# Reshaping a minibinder against a Burkholderiales RloB domain-containing protein

The target was an RloB domain-containing protein from Burkholderiales.

Target sequence: MAKRAAPPAQHAVRRAALLVGEGFAEQAFLSHLKSLYVQRGTKYITIKTAKGKGGAYVLNFALNQSRYFAFDEVAAMLDTDAAWGDDQRALAAREKVLVFECQPCLEALLLAVAGERVPQGNSARIKRAFEQALGGEAHDPKLYLNKFPKQVLDDACKRLPVLAAVVKFLTD

Starting binder: QSPVEEFLKEEKKDKKEGNFPDEDHFKAYADNPERREKVLDRLEKNLSAEYAERIRQRYEKVAARMQ

Predicted starting complex, target first:
């Protein structure tokens, strides 16, 4: 009776990872990071955009994708300013979904990456400050080419743990 | 609507908006038989045998091109 062949050596099989972003800004940023940090032949990275409101929606989207596709790793990047709390963190931990929290929103992280001041206040104020400081909106892919070259991101990883964790997820 | 119909509706929306998996996604399953079988089993159980068969043929086509 024929046996199923032994699986190939693990270092010969590329890992498959899912990274879910909340909206078009995360899609643009994460795609930019993928283009800068993920080398051919290393890791398969699938980026998807949940296009829903709040962190709970993003987490559930990632879990639903995992029901149909077999990823080795699953992560979500999401804003903490809506529908996000300890119940969601506990669910992510139980389901082994890595969560990259942007407090209160992605634009706060991006301002810090750019070395700009992050104002106190709500997400709307922070998004306005981002547009003024960076000269564009966070969903514009060209903004990342112009304002977030690899050198800026490498330096920011030394001081911003959330960014470093995302890059580690993409490269490990 | 049924879970199958809802999934297919969302897949069509993703494709229209460019949120559909790229070639790297399909390569991840084409070059790993264990991952491929797991996905096909999930698609058959949670969606339909017909959809799973179409995806299997796509994986095989991609795998042949990687040879």
């Amino acid at each position: 009776m024929a046996k199923r062949a032994a699986p190939p050596a693990q270092h010969a099989v590329r890992r498959a990872a899912l990274l879910v972003g909340e909206g078009f800004a995360e899609q643009a940023f994460l795609s930019h990071l993928k283009s800068l940090y993920v080398q051919r032949g290393t890791k398969y990275i699938t980026i998807k955009t949940a296009k829903g409101k709040g962190g709970a929606y993003v987490l559930n989207f990632a879990l639903n994708q995992s029901r149909y596709f077999a990823f080795d790793e699953v992560a979500a990047m999401l804003d903490t300013d809506a529908a996000w709390g300890d119940d969601q963190r506990a669910l992510a931990a139980r389901e082994k979904v890595l969560v990259f929290e942007c407090q209160p929103c992605l634009e706060a992280l991006l301002l810090a990456v750019a070395g700009e001041r992050v104002p106190q206040g709500n997400s709307a104020r922070i998004k306005r400050a981002f547009e003024q400081a960076l000269g564009g909106e966070a969903h514009d892919p060209k903004l990342y080419l112009n304002k977030f070259p690899k050198q800026v991101l490498d330096d920011a990883c030394k001081r911003l743990p959330v960014l470093a964790a995302v890059v580690k997820f993409l490269t490990d | 609507q049924s879970p199958v119909e809802e999934f297919l509706k969302e897949e069509k929306k993703d494709k229209k908006e460019g949120n559909f998996p790229d070639e790297d996604h399909f390569k991840a399953y084409a070059d790993n038989p264990e991952r491929r079988e797991k996905v096909l089993d999930r698609l058959e159980k949670n969606l339909s045998a017909e959809y799973a068969e179409r995806i299997r043929q796509r994986y095989e086509k991609v795998a042949a091109r990687m040879q």

All structures and effects on binding described here were computed, not measured.

## Helix 1 and the following loop

The first variant, K13E+N19I, gave a predicted loss relative to the starting binder. Binder Lys13, in helix 1, had made no lasting contact, whereas Asn19, in the next loop, had rested against target Lys48 and Thr49 and hydrogen-bonded to the Thr49 backbone. Isoleucine has no side-chain group for such a bond, but the variant could not be placed reliably, so the cause remained uncertain.

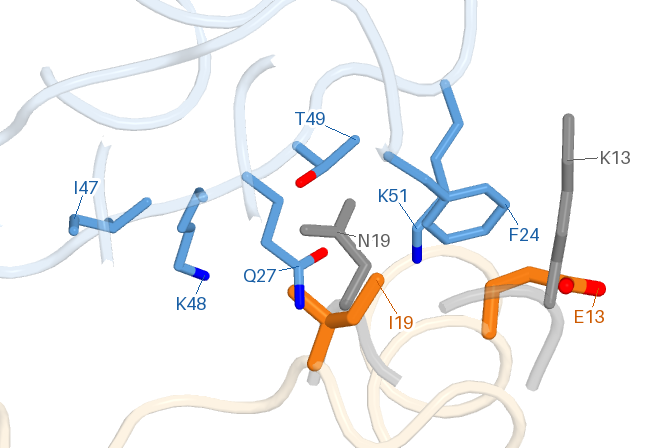
N19I and K13E near target Lys48, Thr49 and Lys51, with old side chains gray, new ones orange and target residues blue. Throughout, dashed lines are the polar contacts of just the one model drawn; only those that persist from model to model count as bonds in the text.

V4A+K13E was predicted to be strongly advantageous and became the baseline. In helix 1, Val4 had lacked a stable contact, but Ala4 formed a backbone hydrogen bond to target Tyr68. Glu13 only grazed target Lys51. Binder Phe7 and Glu10 now met target Gln65 and Phe61, while Asp14 lost its salt bridge to target Lys48. The smaller residue may have let the helix settle differently, though neither replacement was tested alone.

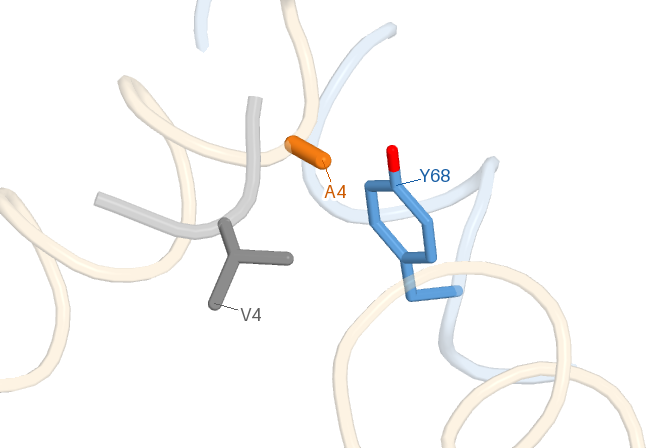
V4A beside target Tyr68, with the old binder superimposed on the new pose.

## Around target Val13 and Asp72

For E13A+R35K, the predicted effect was strongly negative. Binder Glu13 had been marginal to the interface, but Arg35, in helix 3, had lain against target Ala16 and formed a salt bridge with Asp72. Lysine keeps the charge with less reach and fewer hydrogen-bond donors. No dependable model of the complex emerged to show which replacement mattered.

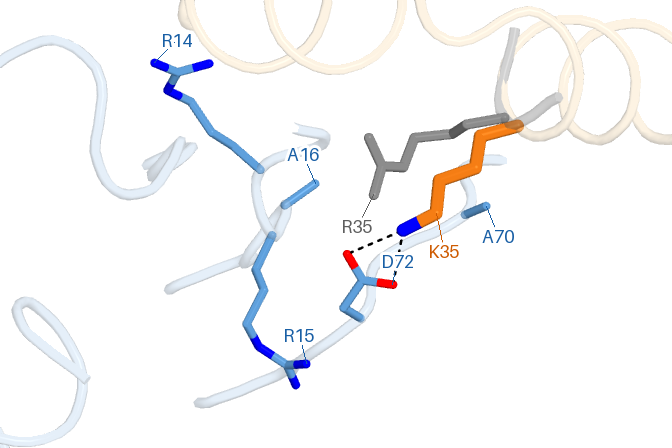
R35K near target Arg14, Ala16, Ala70 and Asp72.

N32M was expected to hurt binding. In the loop after helix 2, Asn32 had only brushed target Val13, whereas methionine lay against both Val13 and Arg14. However, binder Asp31 lost its hydrogen bond to target Tyr44, and Tyr29 left target Phe69. The extra contact at the edge may have come at the neighbours' expense.

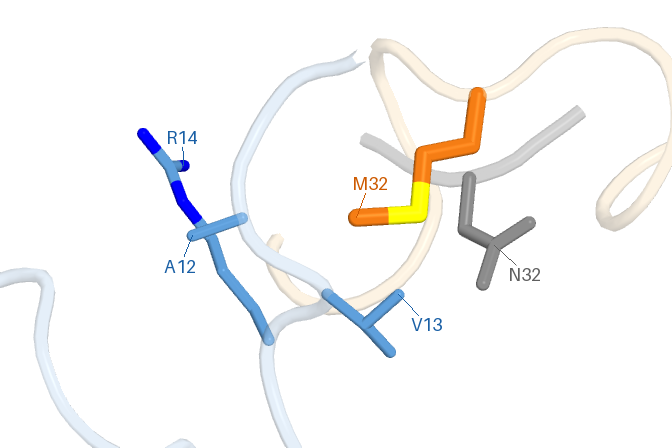
N32M beside target Val13 and Arg14.

R35K+N46L, both in helix 3, produced a predicted loss. Lys35 preserved the salt bridge to target Asp72 but leaned on Ala70 instead of Ala16. Leu46 touched target Tyr68, as asparagine had. Keeping the charge pair and the ring contact was apparently not enough, although the two replacements' contributions could not be separated.

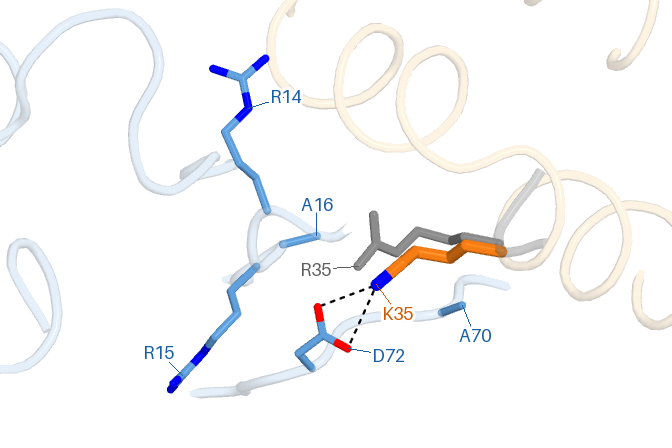
R35K among target Ala16, Ala70 and Asp72.

## Helix 2 and the target's aromatic residues

K27A was predicted to be advantageous and joined the baseline. This helix 2 position touched target Tyr44 as either lysine or alanine, so the long, charged side chain seemed unnecessary. Alanine also favors helices and has no flexible chain to immobilize. Farther away, binder Glu6 gained a hydrogen bond to target Tyr57, and Glu10 a salt bridge to Lys51.

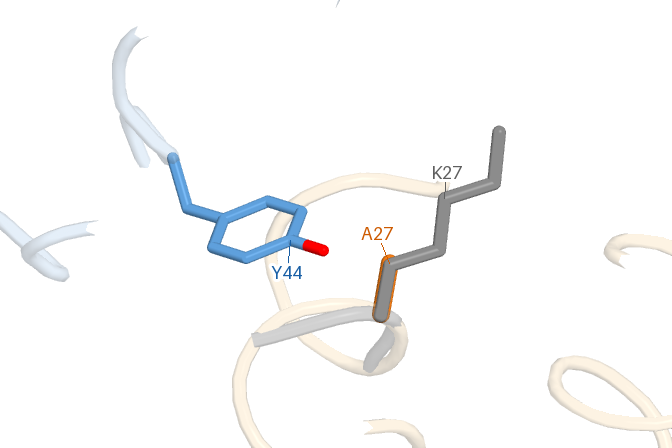
K27A next to target Tyr44.

The predicted effect of Y29V+V39K was negative. Binder Tyr29, in helix 2, had touched target Phe69 and hydrogen-bonded to the Ala70 backbone, and the shorter valine kept neither interaction. In helix 3, Val39 had covered both target residues, but lysine retained only Phe69. Removing a ring and adding a charge probably suited this nonpolar patch poorly.

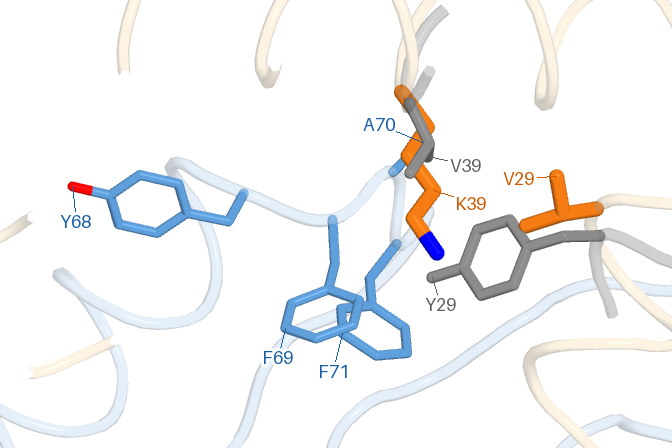
V39K and Y29V near target Phe69 and Ala70.

H25Y brought a large predicted loss. His25, in helix 2, had hydrogen-bonded to target Thr46 while lying against Thr46 and Phe69. Tyrosine kept the nonpolar contacts and added Phe71, but the hydrogen bond disappeared. A well-placed ring nitrogen seemed to be worth more here than a larger ring.

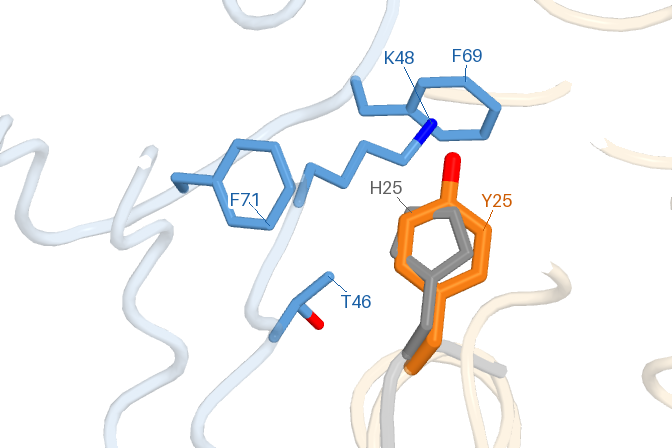
H25Y among target Thr46, Phe69 and Phe71.

P21E+D31R was predicted to be severely damaging. Binder Pro21, in the loop before helix 2, had rested on target Lys48, and Asp31, within that helix, had touched and hydrogen-bonded to target Tyr44. The replacements removed a backbone constraint and reversed a charge. Either could have been responsible, as the variant's position on the target was unresolved.

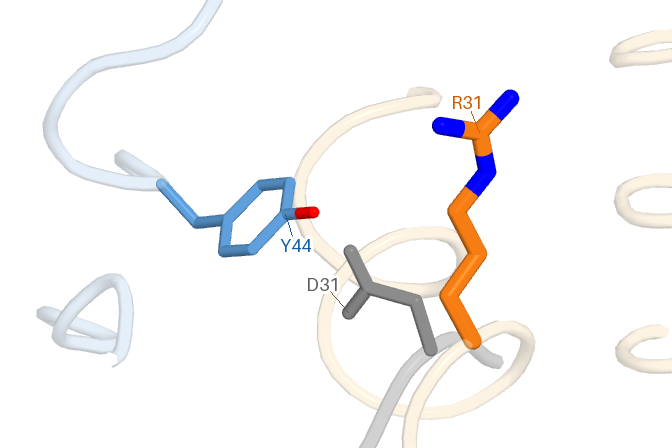
D31R beside target Tyr44.

## Around target Phe24, Tyr57 and Tyr68

N19I+R42L gave a predicted gain and became the baseline. In the binder loop, Asn19, which by now hydrogen-bonded to target Gln27, gave way to an isoleucine against Phe24. In helix 3, Arg42 had touched target Tyr68 and hydrogen-bonded to the Ser66 backbone, whereas leucine nestled against Arg67, Tyr68 and Phe69. Binder Ala28 and Arg35 also reached target Phe69.

Both replacements traded a polar bond for nonpolar contact with aromatic rings, a plausible source of the gain. Because N19I had also appeared in the first variant, either its setting mattered or R42L supplied the benefit.

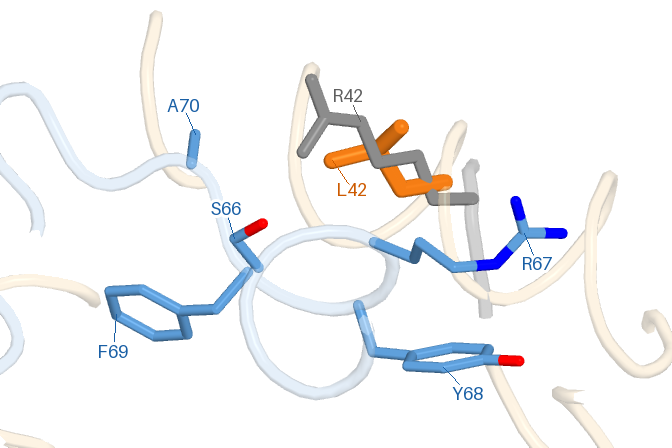
R42L against target Arg67, Tyr68 and Phe69.

With E6K+A27E, the predicted effect was strongly negative. Glu6, in helix 1, had hydrogen-bonded to target Tyr57, which lysine scarcely reached. Glu27 still touched target Tyr44, but binder Ala28 and Arg35 lost Phe69, and His25 lost Phe71. A long, charged residue at position 27 may have unsettled helix 2, though the lost bond at position 6 offered another explanation.

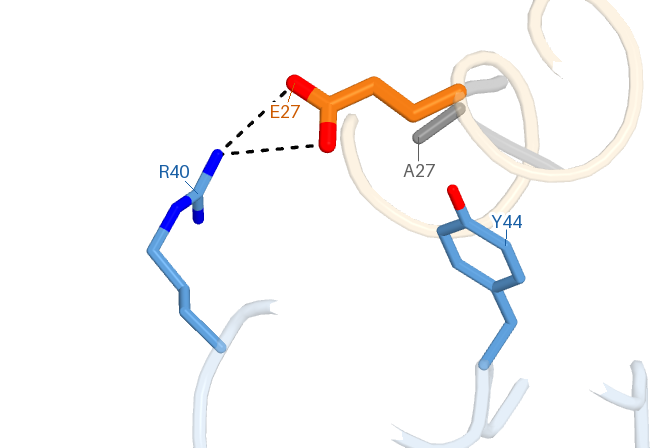
A27E near target Arg40 and Tyr44.

E10D+H25L was expected to hurt considerably. Binder Glu10, in helix 1, had hydrogen-bonded to target Tyr57 and touched Phe61, while His25 had held its bond to Thr46 beside Phe69 and Phe71. Aspartate is shorter than glutamate, and leucine's side chain cannot hydrogen-bond. The result fitted a need for histidine, but the modelled placement was too uncertain to confirm that.

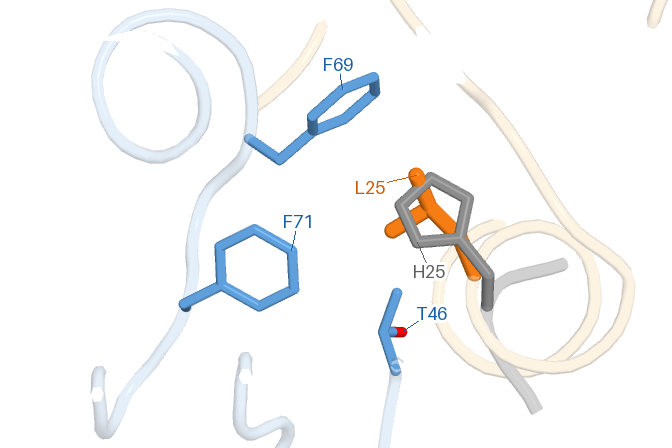
H25L near target Thr46, Phe69 and Phe71.

## Between target Tyr44 and Phe69

E11M+A28S led to a large predicted loss. Binder Glu11, in helix 1, had formed a salt bridge with target Lys48, which uncharged methionine cannot do. Ala28, in helix 2, had sat against target Tyr44 and Phe69, where serine would introduce a polar hydroxyl. The variant yielded no trustworthy arrangement from which to read new contacts.

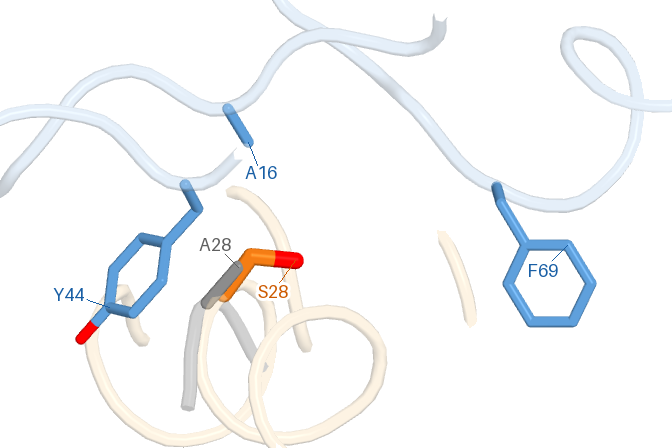
A28S near target Ala16, Tyr44 and Phe69.

E10D+A28S was predicted to be highly damaging. Binder Asp10 stayed against target Phe61 and exchanged the Tyr57 hydrogen bond for salt bridges to Lys48 and Lys51. Ser28 kept target Tyr44 but lost Phe69, as did binder Arg35. The new charge pairs evidently did not make up for what was lost.

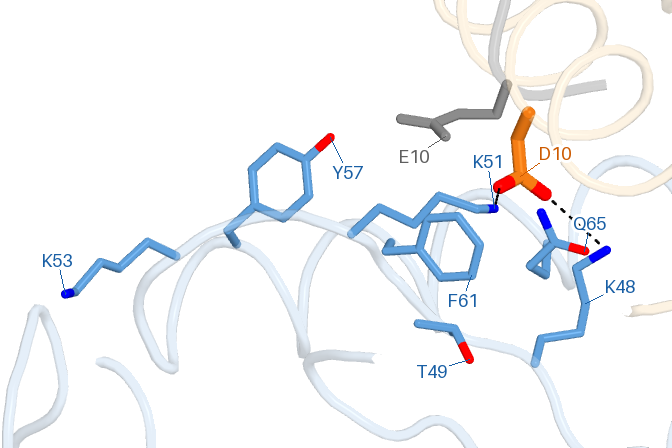
E10D among target Lys48, Lys51, Tyr57 and Phe61.

For A28S+N46D, the predicted effect was strongly negative. Binder Ser28 again lost target Phe69. In helix 3, Asn46 had hydrogen-bonded to the side chain and backbone of target Arg67. Aspartate retained only the Tyr68 contact, forming no salt bridge despite the nearby positive charge.

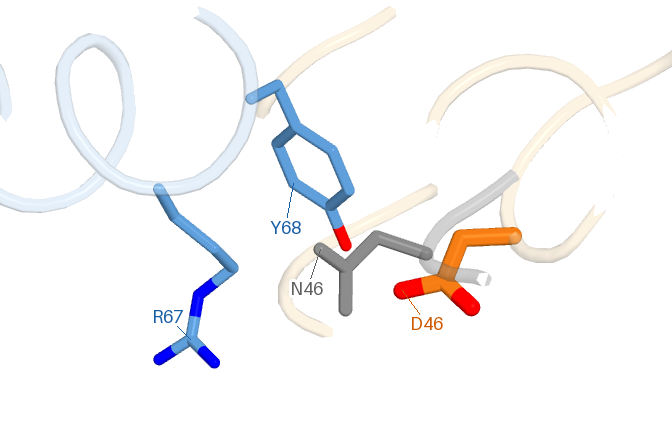
N46D beside target Arg67 and Tyr68.

A28S alone produced a large predicted loss. Binder residues 28 and 35 both left target Phe69, and Asp24 lost its hydrogen bond to the target Ile45 backbone. The hydroxyl probably fitted poorly between the aromatic rings. Since serine sufficed for a loss of this size, the preceding pairs said little about E11M, E10D or N46D.

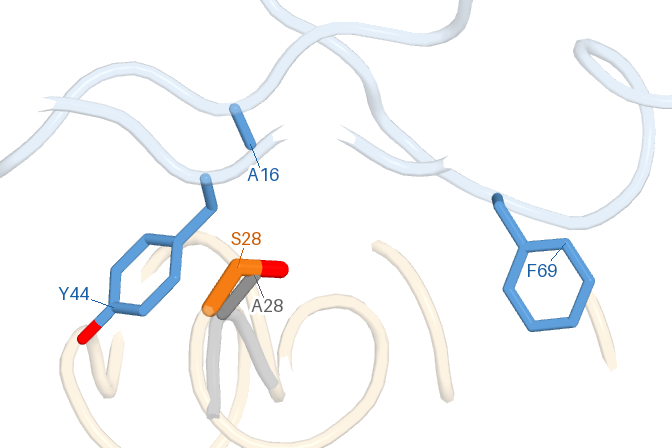
A28S between target Tyr44 and Phe69, near Ala16.

## The whole interface

The best design carried V4A+K13E+N19I+K27A+R42L. It showed a large predicted gain over the starting binder, with a confidently modelled interface.

Final binder: QSPAEEFLKEEKEDKKEGIFPDEDHFAAYADNPERREKVLDLLEKNLSAEYAERIRQRYEKVAARMQ

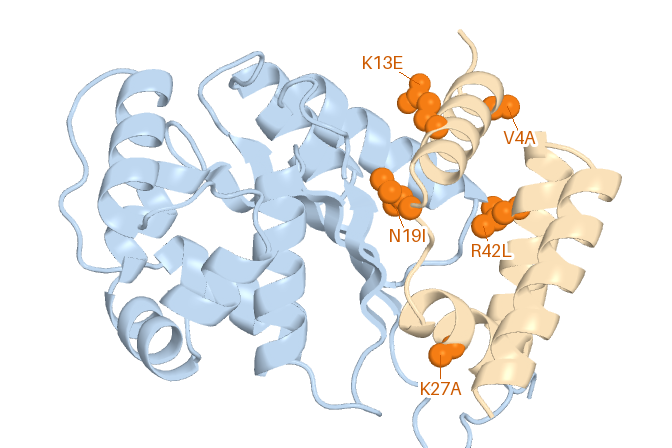
The final complex, with the target pale blue, the binder pale orange and side chains that differ from the start as orange spheres.

The predictions favored close, mostly nonpolar coverage of target Tyr44, Tyr68, Phe69 and Ala70. Single replacements gave the firmest guidance: alanine at binder positions 27 and 28, and a histidine at 25 able to bond to target Thr46. Paired replacements suggested a small residue at 4, aliphatic side chains at 19, 39 and 42, and tyrosine at 29.

Around this core, the favored models kept Arg35 paired with target Asp72, Asn46 bonded to Arg67, and acidic residues at 6, 10 and 31 bonded to Tyr57 or Tyr44, though none was tested individually. The predictions argued against serine at 28, tyrosine at 25, methionine at 32 and, less directly, long charged residues at 27 or 39. Added contacts were not favored when they displaced well-placed existing ones.